Client: The target is UPF0225 protein BPP1723 from Bordetella parapertussis: MKKPPSSPAACPCGKPRAYPDCCGRWHAGALFLQAPDAESLMRSRYSAFVLDQLDYLLQTWHPDTRPSELEPNAADVKWLGLQIKASQQQDDTHATVEFVARLRQAGRATRLHELSRFVKEEQRWYYVDGDIR

The starting binder is a nanobody: QLQLVESGGGLVQAGGSLRLSCTASGSYNAMGWFRQGPGKEREFVAYILNFDGTTYYADSVKGRFTISRDNAKNTLYLQMNSLKSEDTAVYYCAAGNTTRPDKADVWGKGTRVTVSS

Computed backbone of the complex, before any changes:
């Protein structure tokens, strides 16, 4: 299992909890890859992007849409936050999460507004794809 | 009329290199490349997300091709190295507002790449 990051500060996902008691639960240990719903998975994937946990990102990406590889954050990337706009579970195995994420790179802030689709397969939630608004 | 214009195709020897360009007239959140070889279906090559530069490559081109984007020029590039005869195809630029380029909103007319053995 992957070790948690060495920085046990507040969770990058924005919840008022320390990382080990928040997204860190899904990043390593007994509950590795077992985020209980699509919103928790989305928050944990955002935190993984912030923390360069690339294996976690790849393993939570649905195999049909998974990239071949990911690169870690460039040295000048600063993640600015995550806002969950809506979360809906359409049935036992399908859900969507609408969010806004922000980062800064090369002196410019950019914003991603996405409606993301998630599926549950073999008792695990996966990110599939999304529409960008 | 056309929102994506490809260029840079041509004839090249196996083992050689080419760089394709695609200039967009609109703003898109994701861009990528597809190709269609003689007698084959169109297949995915590579894509890039504007937000964080995340890239995705088909297994057949990984390590040989590099996708990149110049946001100031609104231009997408595909650097193709170590070209093989099976890379012979018409290469199409695609763009859209989804994390999957196969769901793209706009397609270019294509630029032909011929790799001679």

How does it sit?

Consultant: Every structure and binding outcome here is computed, not measured. Numbering runs sequentially along each chain, and residues are the nanobody's unless marked as the target's.

Phe51 lies against target strand residues Trp79, Ala101 to Leu103, and Thr110 to Leu112. Asn97, Thr98 and Thr99 hydrogen-bond to the target's backbone at Gly130 and Ile132, and Arg100 pairs with target Asp129. Tyr56, Tyr57 and Lys62 meet the target's Pro67 to Glu69 loop.

Client: The first step puts arginine in place of Lys103, which has no steady target contact. How does it stack up?

Consultant: Slightly ahead in predicted binding, so it becomes the reference, the best design so far, on which further mutations are made. Arg103 sits near the like-charged target Arg117, so its contacts don't explain the gain.

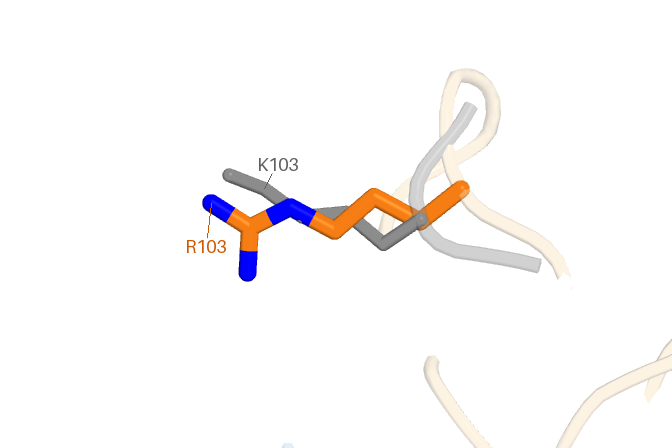
Arginine in place of Lys103, with the old side chain gray, the new orange, and target residues, blue in close-ups, too distant to appear. These views use one predicted model apiece and draw its polar contacts as dashes; the discussion ignores those that don't recur across predictions.

Client: What is your verdict on serine in place of Asn29, which rests against target Ile132?

Consultant: Neutral; predicted binding is flat, and the reference stays. Serine keeps that contact.

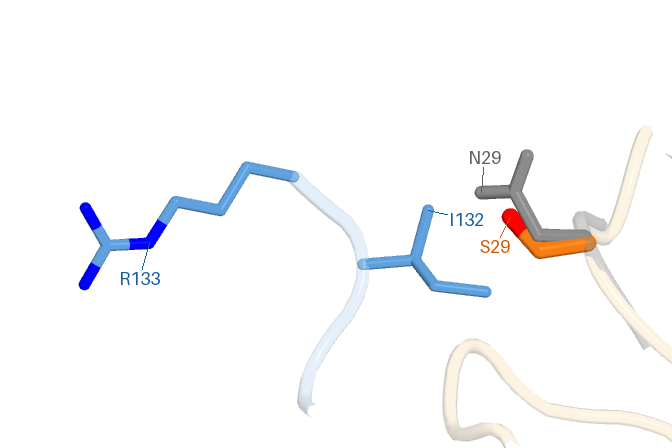
Serine in place of Asn29, with target Ile132 and Arg133.

Client: Asn97 touches target Ile132 and bonds to it backbone to backbone. Is binding preserved with serine in its place?

Consultant: Essentially, by prediction, though the mutation isn't kept. The packing goes, but the backbone bond, probably the more important part, survives.

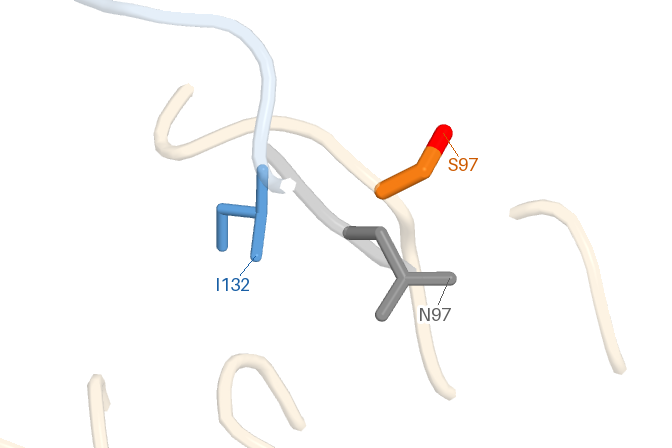
Serine in place of Asn97, with target Ile132.

Client: How does methionine compare in place of Thr54, which touches target Pro67 and Leu70?

Consultant: It is predicted to fall behind. Methionine reaches target Phe49 and keeps Leu70 but loses Pro67, so a long, unbranched chain may fit less well.

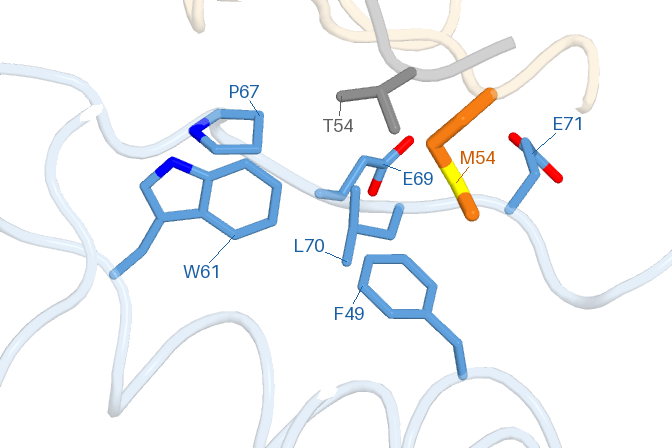
Methionine in place of Thr54, with target Phe49, Trp61, Pro67 and Leu70.

Client: Your verdict on methionine in place of Phe51, which lies on the strands around target Trp79 and Leu112?

Consultant: Very unfavourable; predicted binding drops sharply, with no reliable placement on the target. That largely hydrophobic patch probably needs a flat, rigid ring.

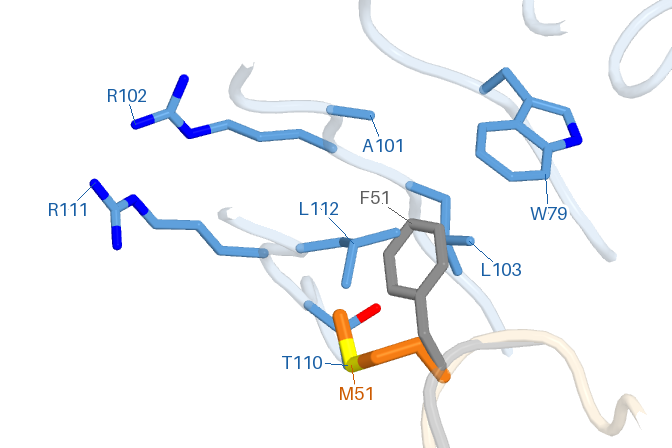
Methionine in place of Phe51, with target Trp79, Leu103 and Leu112.

Client: Take phenylalanine in place of Asn29, tryptophan in place of Tyr56 and methionine in place of Asn97. Both asparagines contact target Ile132; the tyrosine meets target Arg66 and Pro67. Is binding preserved?

Consultant: No, it is predicted to be much reduced, and the docking is uncertain. Added bulk may crowd the interface, but no single mutation can be blamed.

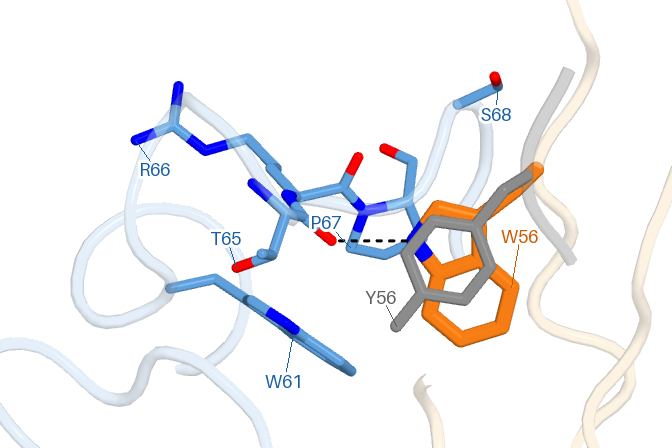
Tryptophan in place of Tyr56, with target Trp61, Arg66 and Pro67.

Client: How do tyrosines fare in place of Asn97, Thr99 and Arg100, which between them hold target Tyr127, Asp129, Gly130 and Ile132?

Consultant: Far behind in the predictions, without a trustworthy pose. Three large rings may disrupt the backbone pairing, and tyrosine cannot supply arginine's salt bridge.

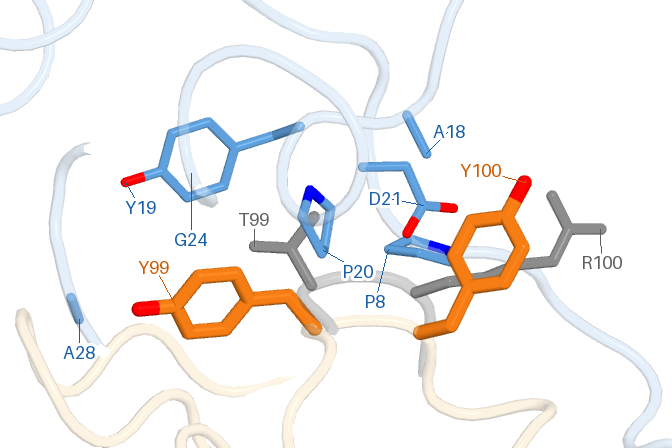
Tyrosines in place of Thr99 and Arg100, old binder overlaid on the new pose, with target Ala18 to Asp21.

Client: How would you judge glutamine in place of Phe51, arginine in place of Asn97 and tryptophan in place of Thr98? The originals contact the target's Trp79 patch, Ile132 and Gly130, respectively.

Consultant: Strongly unfavourable for predicted binding; no convincing complex emerges. Losing the ring might suffice, given the methionine result at 51, but this step doesn't isolate it.

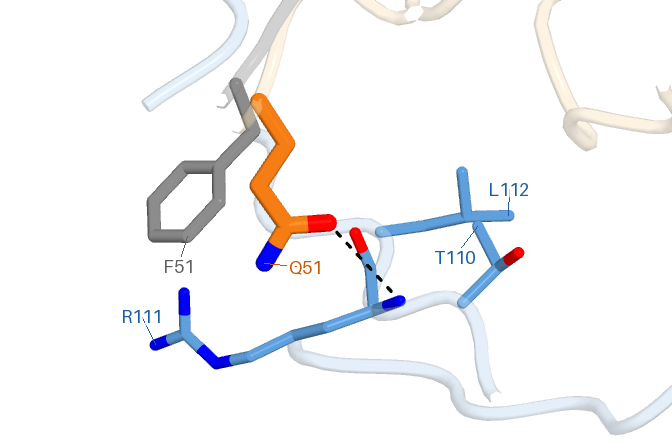
Glutamine in place of Phe51, binders overlaid, with target Thr110 to Leu112.

Client: Thr55 grazes the target's Pro67 loop, Tyr56 leans on it, and Thr98 bonds to target Gly130. Does binding survive asparagine, isoleucine and serine in their respective places?

Consultant: It is predicted to fall steeply. The placement is too uncertain to say which change matters.

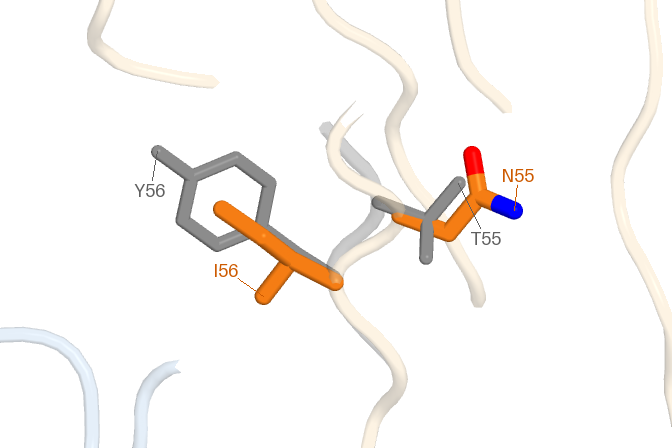
Isoleucine in place of Tyr56 and asparagine in place of Thr55, binders overlaid, with no target residue nearby.

Client: How about aspartate in place of Asn29, phenylalanine in place of Asn50 and serine in place of Gly53? Only Asn29 steadily touches the target, at Ile132.

Consultant: Far behind the reference, as modelled. Aspartate keeps that contact, but Thr99 loses target Tyr127 and Ile132, and Phe51 loses target Thr110. The mutations may together shift the binding loops.

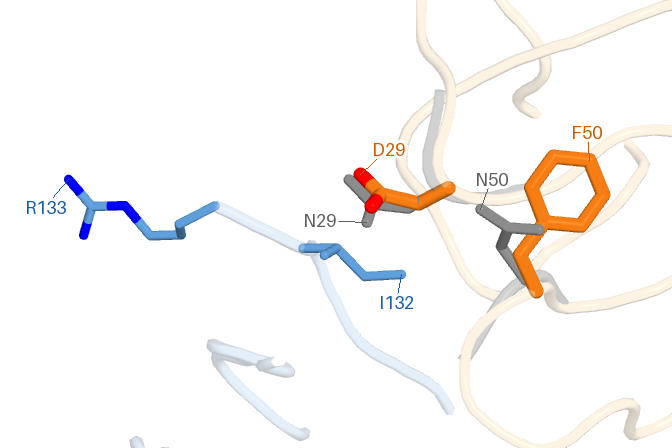
Aspartate in place of Asn29 and phenylalanine in place of Asn50, with target Ile132 and Arg133.

Client: Your verdict on glutamine in place of Thr98, which hydrogen-bonds to the backbone of target Gly130?

Consultant: Unfavourable; expected binding goes down. Glutamine bonds to target Asp131 instead, suggesting that threonine's short link to the backbone is worth more.

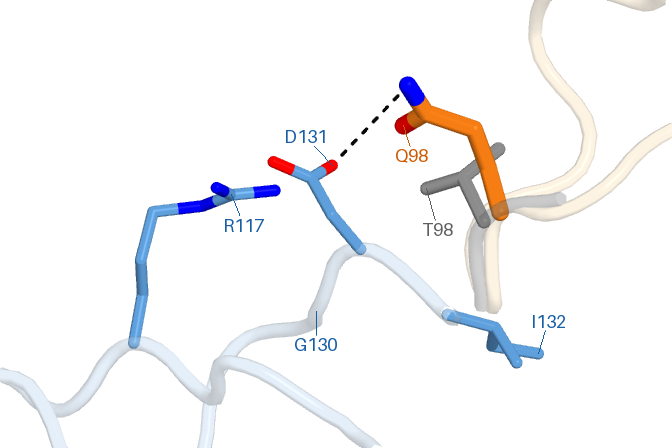
Glutamine in place of Thr98, with target Arg117 and Gly130 to Ile132.

Client: Is binding preserved with glycine in place of Asn97, the partner of target Ile132?

Consultant: No, it is predicted to weaken. The backbone bond stays and the packing goes, just as with the tolerated serine, so glycine's flexibility may be the cost.

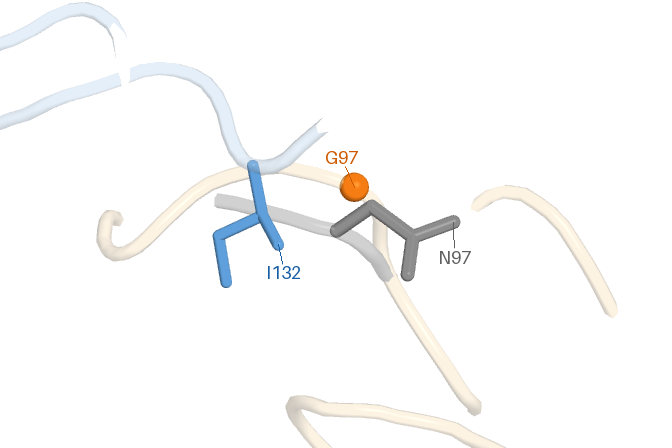
Glycine in place of Asn97, with target Ile132.

Client: Tyr28 has no steady target contact. How does threonine in its place stack up?

Consultant: Ahead in predicted binding, and it joins Arg103 in the reference. Threonine makes no steady contact either, so the interface offers no explanation.

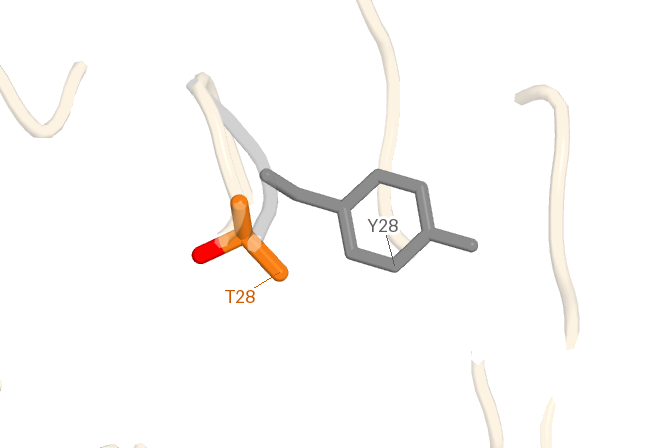
Threonine in place of Tyr28, with no target residue nearby.

Client: On this reference, how do you judge serine in place of Asn29, still against target Ile132?

Consultant: Unfavourable; computed binding falls. Serine keeps the contact, but packing is lost elsewhere, on target Trp61, Ser68 and Asp129. This mutation was neutral earlier, so its effect may depend on neighbouring position 28.

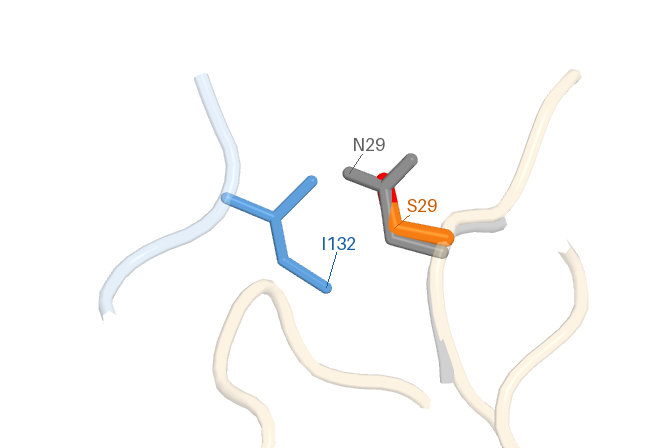
Serine in place of Asn29, with target Ile132.

Client: Does binding hold with isoleucine in place of Thr28, aspartate in place of Asn29 and phenylalanine in place of Asn50? Only Asn29 has a steady partner, target Ile132.

Consultant: No, the predicted loss is large, with no dependable pose to interpret. Both steps combining Asp29 and Phe50 fare badly, though each includes a third mutation.

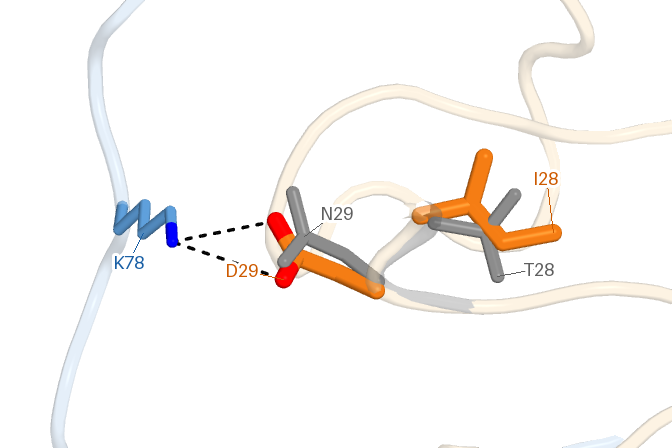
Aspartate in place of Asn29 and isoleucine in place of Thr28, binders overlaid, with target Lys78.

Client: How does phenylalanine in place of the non-contacting Asn50 compare on its own?

Consultant: Behind, by prediction. The ring finds no steady partner, and Thr54 loses target Leu70. Asn50 may help shape the loop carrying Phe51.

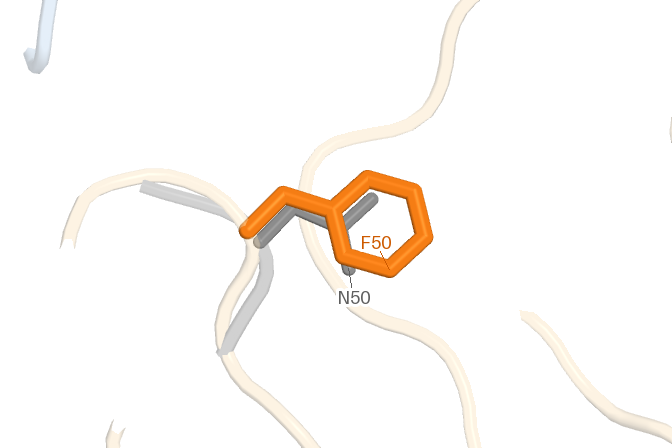
Phenylalanine in place of Asn50, with no target residue nearby.

Client: Your verdict on isoleucines in place of Leu49 and Thr54, with glutamate in place of Arg103? Only Thr54 steadily contacts the target, at Trp61, Pro67 and Leu70.

Consultant: Mildly favourable; predicted binding rises slightly, and all three enter the reference. Ile54 keeps those contacts and adds target Phe49, Ile49 just brushes target Ile132, and Glu103 has no steady partner. Thr55 loses a backbone bond to target Glu69. Isoleucine, branched like threonine but nonpolar, plausibly suits the hydrophobic patch facing 54, though the credit can't be divided.

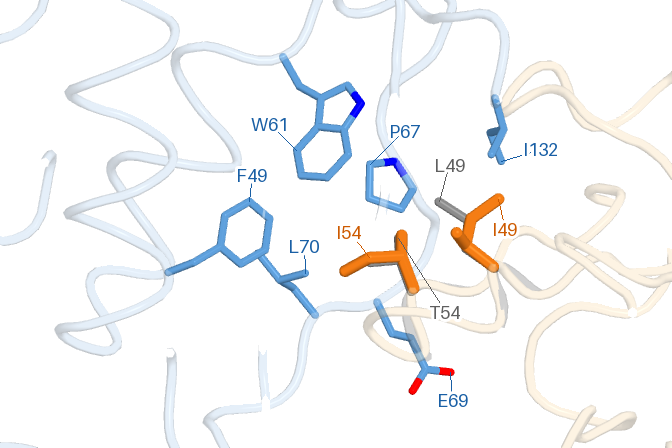
Isoleucines in place of Thr54 and Leu49, with target Phe49, Trp61, Pro67, Leu70 and Ile132.

Client: Is binding preserved with tryptophan in place of Ile54, which sits on that patch?

Consultant: No, it is predicted to drop heavily, leaving no credible arrangement. Tryptophan is probably too large there.

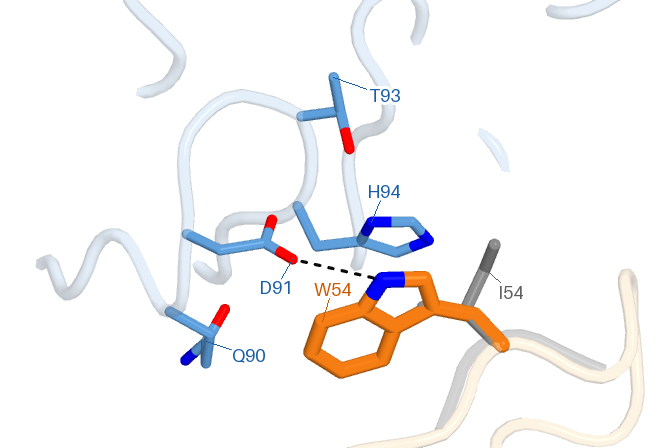
Tryptophan in place of Ile54, binders overlaid, with target Gln90, Asp91, Thr93 and His94.

Client: Asn29 touches target Ile132, Asn50 has no steady partner, and Asp52 skims target Phe49. How do aspartate, leucine and serine compare in their respective places?

Consultant: Far behind in predicted binding, with the pose unresolved. Every variant changing both 29 and 50 does poorly, but Asp29 is never tried alone.

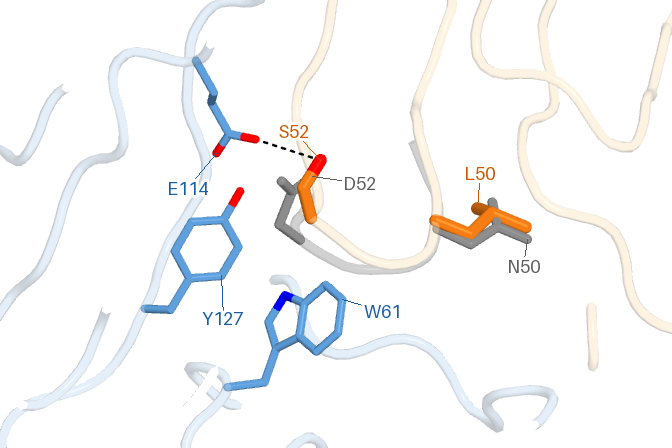
Serine in place of Asp52 and leucine in place of Asn50, binders overlaid, with target Trp61, Glu114 and Tyr127.

Client: Which design is best overall?

Consultant: The one carrying Thr28, Ile49, Ile54 and Glu103. It is predicted to bind far better than the start, with a confidently modelled interface: QLQLVESGGGLVQAGGSLRLSCTASGSTNAMGWFRQGPGKEREFVAYIINFDGITYYADSVKGRFTISRDNAKNTLYLQMNSLKSEDTAVYYCAAGNTTRPDEADVWGKGTRVTVSS

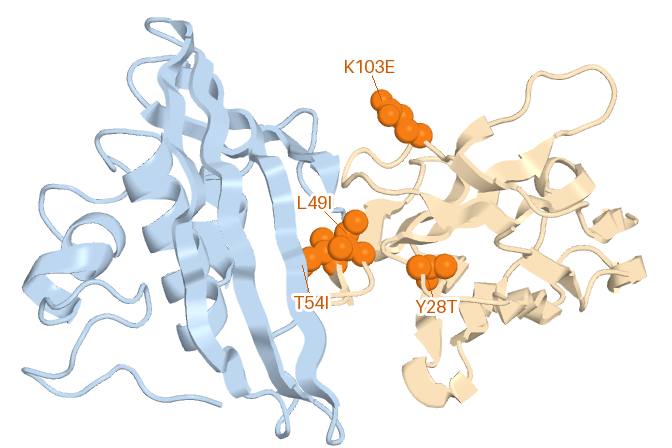
The final complex, target pale blue and binder pale orange, with side chains that differ from the start as orange spheres.

Client: So what does this target want?

Consultant: The predictions favor phenylalanine at 51 against the strands around target Trp79, and a compact, branched residue at 54 against target Trp61, Pro67 and Leu70, with Tyr56 and Tyr57 along the same target loop. They favor backbone pairing with target Gly130 and Ile132, supported by asparagine or serine at 97 and threonines at 98 and 99. Arg100 supplies salt bridges to target Asp129 and Asp131, though neither it nor Thr99 is varied alone. At the margins, they prefer threonine at 28 and asparagines at 29 and 50.

They argue against losing the ring at 51, methionine or tryptophan at 54, glycine at 97, glutamine at 98, and several bulky replacements at once.